# Review of a minibinder against an Alteribacter glutaredoxin domain

The target is a glutaredoxin domain-containing protein from Alteribacter, possibly just one domain of it. Its site spans helices and adjoining loops, with mostly hydrophobic side chains.

Target sequence: MSSHQSPGMDVNGIPEQTLIVLPGCHKCAHAMRHLYKQGISFTAVTVFEEPHLLKQVPLDFRIEGMPLFYSNETYYPYKDIIQM

Starting 93-residue binder: SALDARIRLARKAAALLEASERHPGDPRLRRLRRAIRRLYNALVRVIIIFPDNEEALRRYLSAADIDRRFARLPGESFTDFFARMRREYPELQ

Predicted starting complex, target first:
Amino acid sequence: MSSHQSPGMDVNGIPEQTLIVLPGCHKCAHAMRHLYKQGISFTAVTVFEEPHLLKQVPLDFRIEGMPLFYSNETYYPYKDIIQM
Amino acid sequence: SALDARIRLARKAAALLEASERHPGDPRLRRLRRAIRRLYNALVRVIIIFPDNEEALRRYLSAADIDRRFARLPGESFTDFFARMRREYPELQ
Repeated sequence: MSSHQSPGMDVNGIPEQTLIVLPGCHKCAHAMRHLYKQGISFTAVTVFEEPHLLKQVPLDFRIEGMPLFYSNETYYPYKDIIQM
Repeated sequence: SALDARIRLARKAAALLEASERHPGDPRLRRLRRAIRRLYNALVRVIIIFPDNEEALRRYLSAADIDRRFARLPGESFTDFFARMRREYPELQ
């Protein structure tokens, strides 16, 4: 499960370097492997476990679907995650 | 809530998809797996786009309807897409 605390937690309640994912999502699995390969730390959170996080995500990014990576007050959809 | 009900259904669909992977070559199960995958994809799109909208969540559409209605068209800017969504789904306010 997610860690007890994340340094740099955003005022809006989304922790820094949170990867929002879905079960059975092939792009989510690829994004996680990519972030790991690049040495970028992240905490994966499944939408079904914390659906309230979706209320913080702007519609523009919700429409892009999962995964979404939150870092530096910015959301990165799949296409941007795999270019990190 | 309607959100909780949709999440429960999505979890069940995901579990069925996982179970079906144990029989990947059966042609009869291929059609069923495809149908369940489409249902799961439709459910998660509704959940992700409308998490606070009880009316939208209750108005579950077929997978084909959801794919058509809530996808950007080729070449459509996000501005045009949102204008279209507001016009077609006033409940998205």

Initially, the binder's first helix lies against target Phe48 and Pro51. Its second helix also meets target Phe48, touches Leu22 and Met66, and hydrogen-bonds to Pro23, Gly24 and Arg62. The following loop reaches target Leu54 and Lys55.

All structures and outcomes here are computed, and none is measured in an assay. Each variant edits the incumbent, the best binder so far.

1. Val44Ile + Arg45Lys + Ile47Lys + Phe81Ile. In the second helix, Val44 sits against target Leu22 and Phe48, Arg45 grazes target Ile63, and Ile47 skims target Val47, Phe48 and Leu54. Binder Phe81 has no steady contact. The modelled interface deteriorates sharply, with no reliable pose. Crowding at 44 or charge at 47 could be responsible.

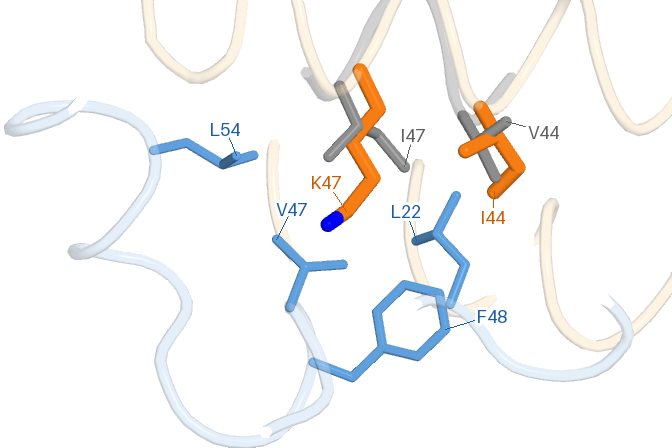
Val44Ile + Ile47Lys, with old side chains gray and new ones orange, beside target Leu22, Val47, Phe48 and Leu54 in blue. Only one of the repeated predictions is pictured each time, with dashes for its possible hydrogen bonds; some don't hold up in repeat predictions, and the text doesn't count them.

2. Asn41Asp + Ala42Arg + Leu61Glu + Phe70Glu. None of these second-helix and loop residues steadily touches the target. The predicted effect is positive, and this becomes the incumbent. The new side chains also stay off the target, while binder Ile48 gains target Leu54. Any benefit is probably indirect and cannot be assigned to one edit.

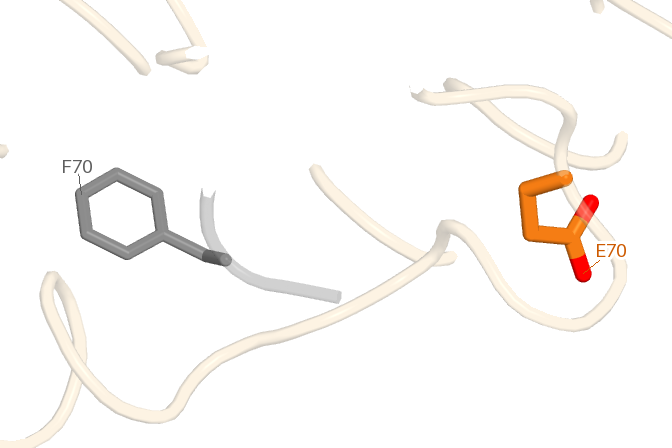
Phe70Glu, with the old binder overlaid on the new pose and no target residue nearby.

3. Tyr40Phe + Arg45Tyr + Ile48Lys + Pro51Glu. Binder Tyr40 hydrogen-bonds to the target's Pro23 backbone and touches its Phe48, while binder Ile48 contacts target Leu22, Leu54, Arg62 and Met66. Binder Arg45 grazes target Ile63, and binder Pro51 meets target Leu54. The variant is far inferior by the score and cannot be placed confidently. Losing the hydroxyl and putting lysine among hydrophobic groups are both plausible causes.

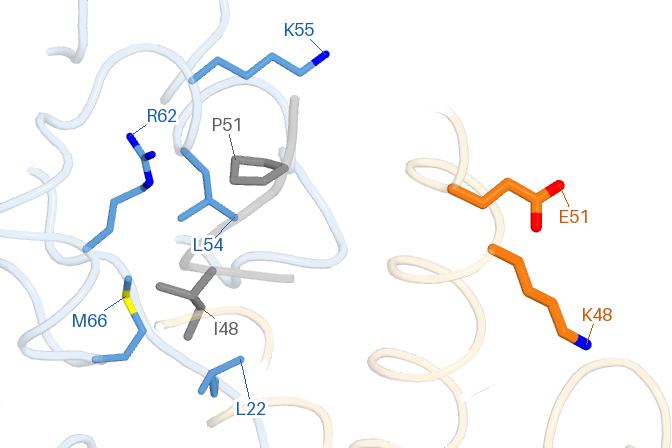
Ile48Lys + Pro51Glu overlaid on the earlier pose, near target Leu22, Leu54, Lys55, Arg62 and Met66.

4. Leu3Arg + Ala14Val + Ile48Glu + Ile49Val. First-helix Leu3 and Ala14 brush target Pro51 and Pro23, respectively. Both isoleucines hydrogen-bond through their backbones to target Arg62, with Ile48 on the patch around target Met66 and Ile49 against target Ile63. The predicted effect is strongly negative, leaving the pose uncertain. Charge at 48 is again a suspect.

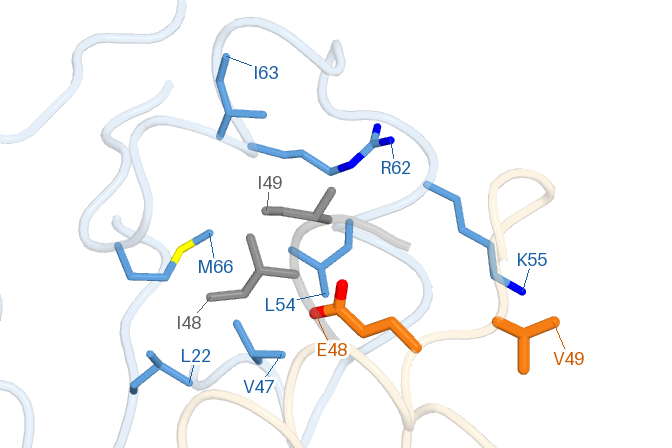
Ile48Glu + Ile49Val overlaid on the earlier pose, near target Leu22, Arg62, Ile63 and Met66.

5. Ile7Thr + Arg37Met + Val44Asp + Ile47Leu. Binder Ile7 covers target Phe48 and Pro51, and binder Arg37 hydrogen-bonds to the target's Gly24 backbone. Binder Val44 and, lightly, Ile47 also meet target Phe48. The modelled interface deteriorates severely, and no dependable placement emerges. Burying aspartate at 44 would likely be costly, though the other edits may contribute.

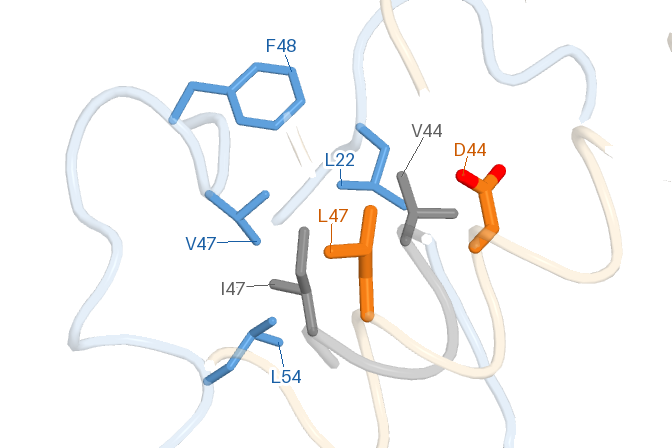
Val44Asp + Ile47Leu beside target Leu22, Val47, Phe48 and Leu54.

6. Ala14Tyr + Arg37Ser + Val44Phe + Ile47Met. Binder Ala14 and Arg37 face the target's Pro23–Gly24 loop, while binder Val44 and Ile47 border target Phe48. By the score, the variant is far inferior, and its pose is unresolved. The aromatic rings may not fit, and serine may be too short to replace arginine's hydrogen bond.

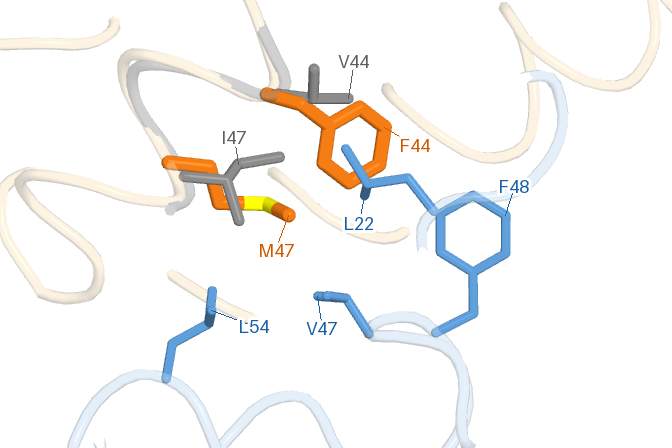
Val44Phe + Ile47Met beside target Leu22, Val47, Phe48 and Leu54.

7. Leu3Asp + Ile7Phe + Arg11Lys + Pro51Asp. Binder Leu3 and Ile7 lie by target Pro51, binder Arg11 touches target Phe48 and hydrogen-bonds to its backbone, and binder Pro51 rests on target Leu54. A large negative effect is predicted, without a trustworthy pose. Acids near nonpolar surfaces or bulk at 7 could explain it.

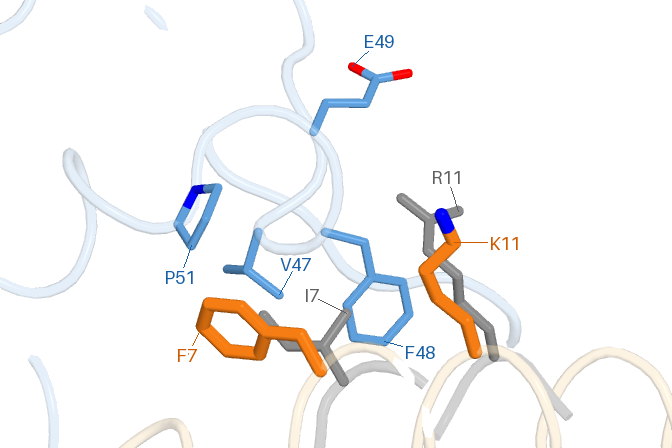
Ile7Phe + Arg11Lys near target Val47, Phe48, Glu49 and Pro51.

8. Arg11Gln + Arg45Gln + Ile49Lys + Asp52Lys. Binder Arg11 engages target Phe48, binder Ile49 and, faintly, Arg45 touch target Ile63, and binder Asp52 forms a salt bridge with target Lys55. The modelled interface deteriorates. Gln11 loses the hydrogen bond, Lys49 loses target Ile63, and Lys52 trades the salt bridge for a bond to the target's Lys55 backbone. Binder Val44 and Ile48 also leave target Phe48 and Leu54, respectively, so the cost may be shared.

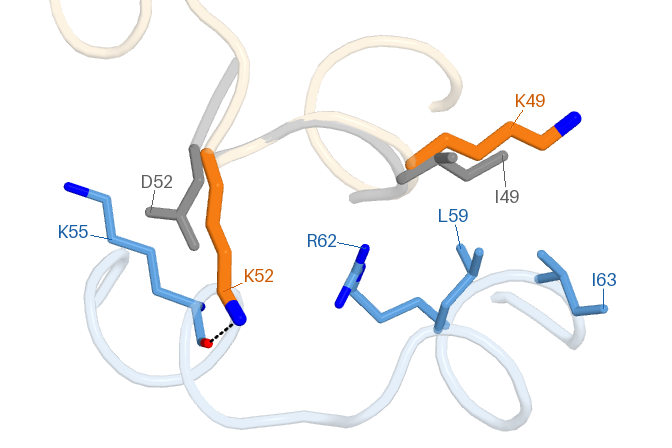
Ile49Lys + Asp52Lys near target Lys55, Leu59, Arg62 and Ile63.

9. Tyr60Gln. This loop tyrosine makes no lasting target contact. The variant is superior by the score and replaces the incumbent. Gln60 makes none either, and binder Ile48 loses target Leu22 and Leu54, so the contacts do not explain the gain.

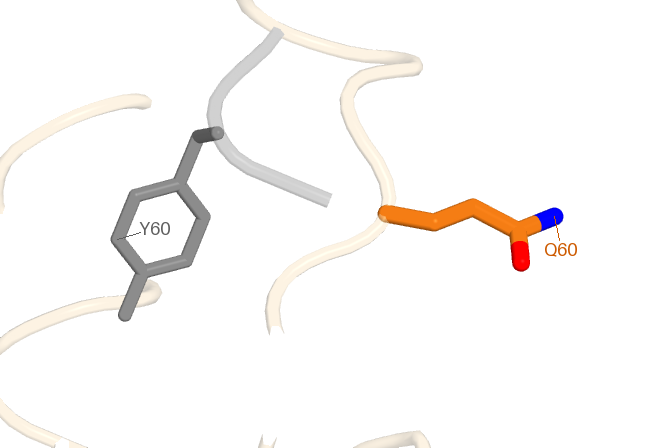
Tyr60Gln, with the old binder overlaid on the new pose and no target residue nearby.

10. Arg11Ala + Ile66Pro. Binder Arg11 lies against target Phe48 and bonds to its backbone, while loop residue Ile66 has no steady partner on the target. The modelled interface improves, and both edits are carried forward. Ala11 still touches target Phe48, and binder Ile49 adds packing against target Arg62. The lost hydrogen bond appears dispensable, although the gain could come from either the smaller side chain or a stiffer loop.

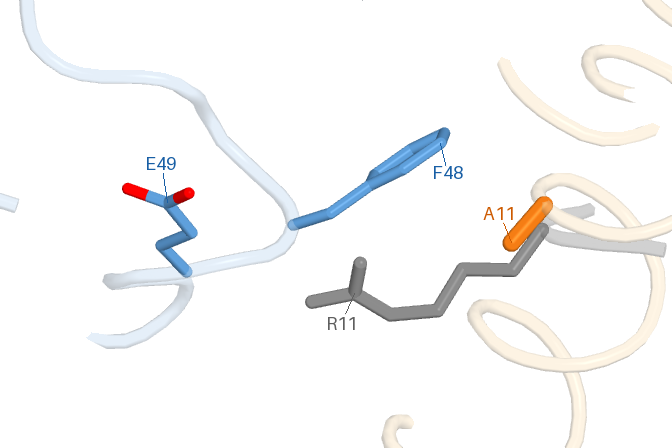
Arg11Ala beside target Phe48 and Glu49.

11. Leu3Ile + Ala10Leu. Binder Leu3 now rests on target Pro51, and binder Ala10 on target Phe48. The predicted effect is strongly negative. Ile3 moves to target Leu54 and Lys55. Binder Leu10 and Ala14 touch target Phe48, but binder Tyr40 and Val44 lose it. The larger residue at 10 may wedge the second helix off the ring, though it is not tested alone.

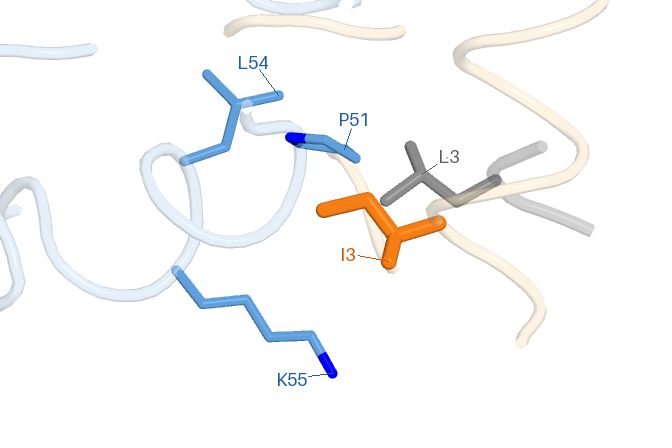
Leu3Ile near target Pro51, Leu54 and Lys55.

12. Ile49Phe. At the end of the second helix, Ile49 nestles among target Leu59, Arg62 and Ile63. The modelled interface deteriorates greatly. Phe49 keeps the backbone hydrogen bond and its contact with target Arg62 and Ile63, but loses target Leu59. A flat ring seems to fit here less well than a branched aliphatic chain.

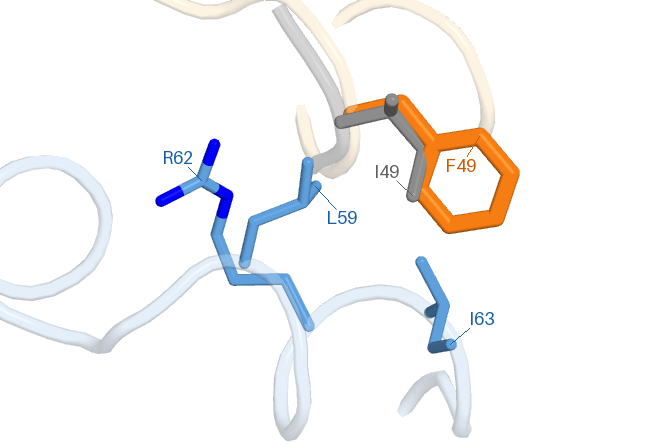
Ile49Phe among target Leu59, Arg62 and Ile63.

13. Ile48Glu + Asp52Trp. Binder Ile48 contacts target Arg62 and Met66, and binder Asp52 pairs with target Lys55. The result is far inferior by the score, with no credible docking. Glutamate probably suits this nonpolar contact poorly despite the nearby arginine, and tryptophan cannot form the salt bridge.

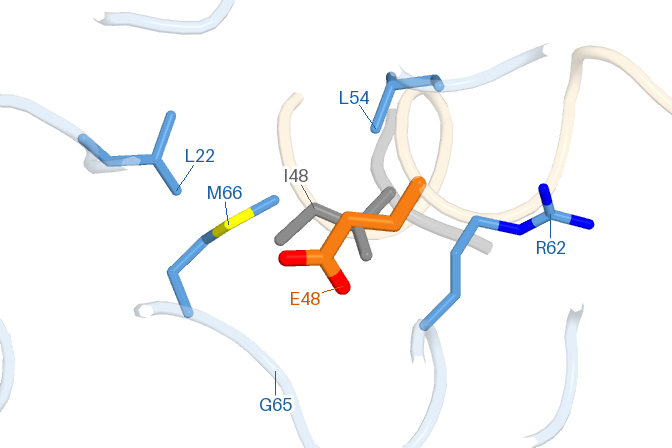
Ile48Glu near target Leu22, Leu54, Arg62 and Met66.

14. Val44Phe. The valine lies against target Leu22 and Phe48. The predicted effect is large and negative, and the binder has no reliable placement. The space likely cannot hold a ring, and this edit alone could account for variant 6.

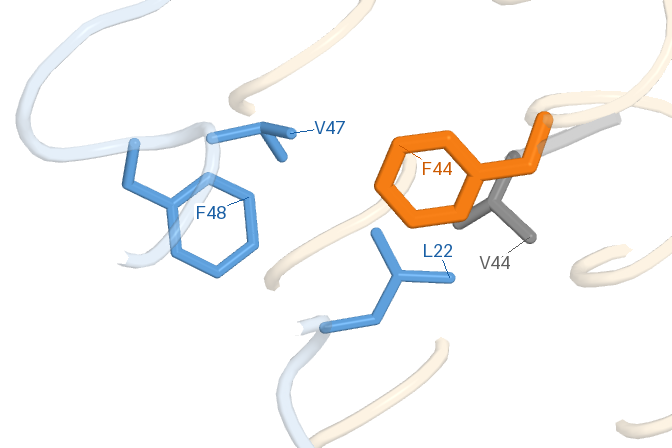
Val44Phe beside target Leu22, Val47 and Phe48.

15. Ile48Leu. The isoleucine touches target Arg62 and Met66. The score is essentially unchanged, and the incumbent stays. Leu48 keeps target Met66 and the backbone hydrogen bond, while its packing shifts from target Arg62 to Leu54 and some contacts elsewhere lapse. Hydrophobicity seems to matter more here than exact branching.

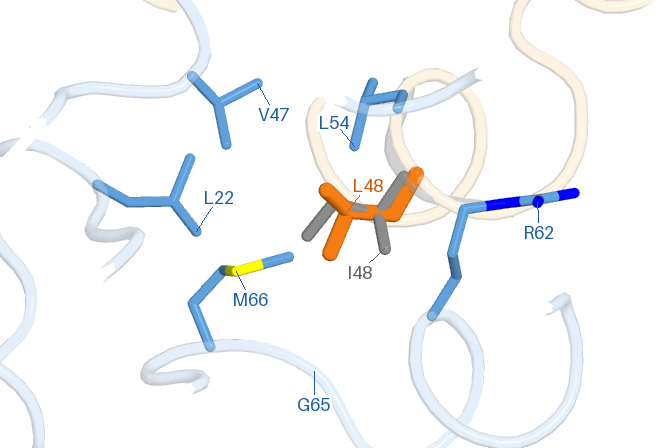
Ile48Leu near target Leu22, Leu54, Arg62 and Met66.

16. Ile7Leu + Arg8Ala + Ile49Leu + Arg59Gly. Binder Ile7 covers target Phe48 and Pro51, and binder Ile49 meets target Leu59, Arg62 and Ile63. Neither edited arginine has a steady contact. The modelled interface deteriorates. Leu7 keeps its partners, but Leu49 retains only target Ile63 and the backbone hydrogen bond, and binder Val44 loses target Phe48. Altered branching at 7 or 49 may loosen the fit.

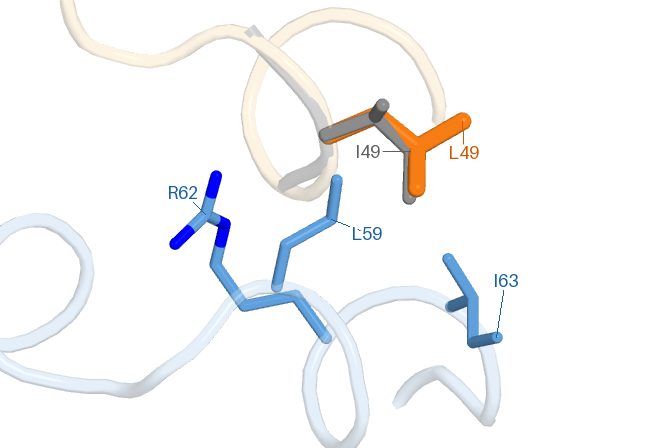
Ile49Leu among target Leu59, Arg62 and Ile63.

17. Ile47Phe. The isoleucine only skims target Val47, Phe48 and Leu54. The predicted effect is negative. Phe47 settles against target Phe48 and Leu54, and binder Ile48 regains target Leu22 and Leu54, but binder Ile49 loses its packing on target Arg62. The added bulk may shift the helix end, offsetting the extra contact.

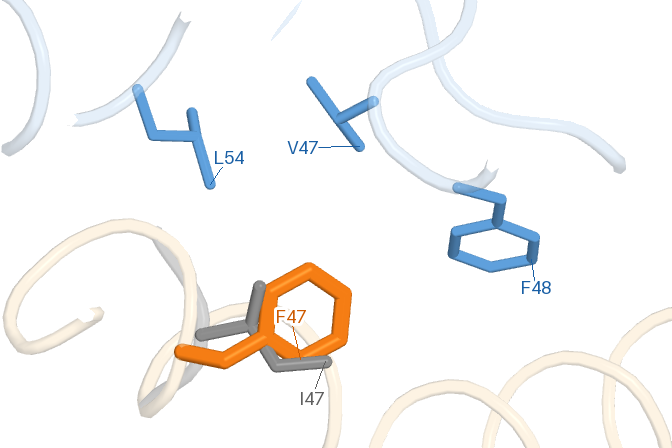
Ile47Phe beside target Val47, Phe48 and Leu54.

18. Leu3Gln + Ile7Ser + Arg45Met + Ile47Leu. Binder Leu3 and Ile7 cover target Pro51, with Ile7 also on target Phe48, while binder Arg45 and Ile47 make only glancing contact. This variant is far inferior by the score, and its pose is uncertain. Polar residues at 3 and 7 probably remove the first helix's hydrophobic footing.

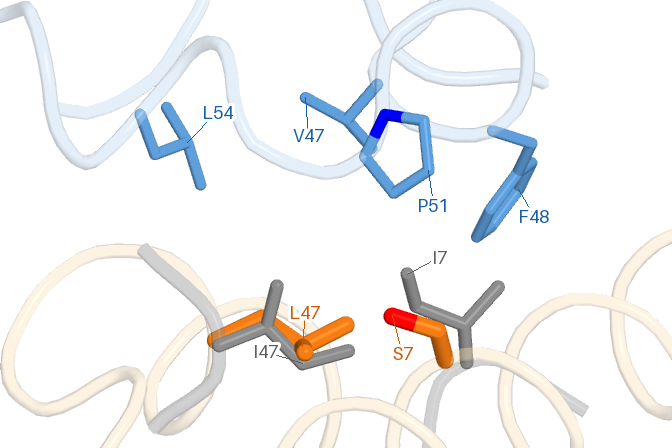
Ile7Ser + Ile47Leu near target Val47, Phe48, Pro51 and Leu54.

19. Ile7Leu. The isoleucine spans target Phe48 and Pro51. The modelled interface deteriorates. Leu7 keeps both, but binder Leu3 loses target Pro51 and binder Val44 loses target Phe48. Isoleucine's shape apparently helps seat both helices, which may also explain variant 16.

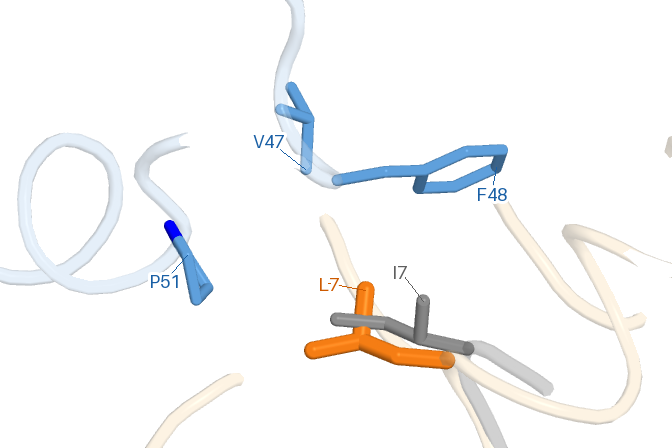
Ile7Leu beside target Val47, Phe48 and Pro51.

The best design is variant 10, which carries Arg11Ala + Asn41Asp + Ala42Arg + Tyr60Gln + Leu61Glu + Ile66Pro + Phe70Glu. It is far superior to the start by the score, and its interface is confidently predicted. Among the edited residues, only Ala11 steadily touches the target.

Final sequence: SALDARIRLAAKAAALLEASERHPGDPRLRRLRRAIRRLYDRLVRVIIIFPDNEEALRRQESAADPDRREARLPGESFTDFFARMRREYPELQ

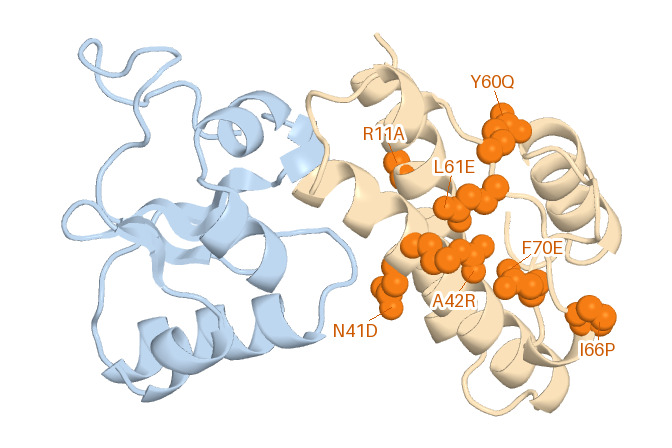
The final complex, with the target pale blue, the binder pale orange and side chains changed from the start as orange spheres.

The predictions favor a close hydrophobic fit around target Phe48, formed by binder Ile7, Ala10, Ala11, Tyr40 and Val44, with binder Leu3 on target Pro51. Single edits support isoleucine over leucine at 7 and compact valine over a ring at 44. Near target Arg62, they favor isoleucine or leucine at 48 and isoleucine at 49, both making backbone hydrogen bonds. The best design also retains the bonds from binder Arg37 and Tyr40 to the target's loop backbone, binder Pro51 against target Leu54, and the salt bridge from binder Asp52 to target Lys55, though none is tested alone.

The predictions disfavor phenylalanine at binder positions 44, 47 and 49. Combined edits also caution against charge at 44 or 48, polar residues at 3 and 7, and bulk at 10. Away from the interface, the favored variants all replace large hydrophobic loop residues, for reasons the contacts leave open.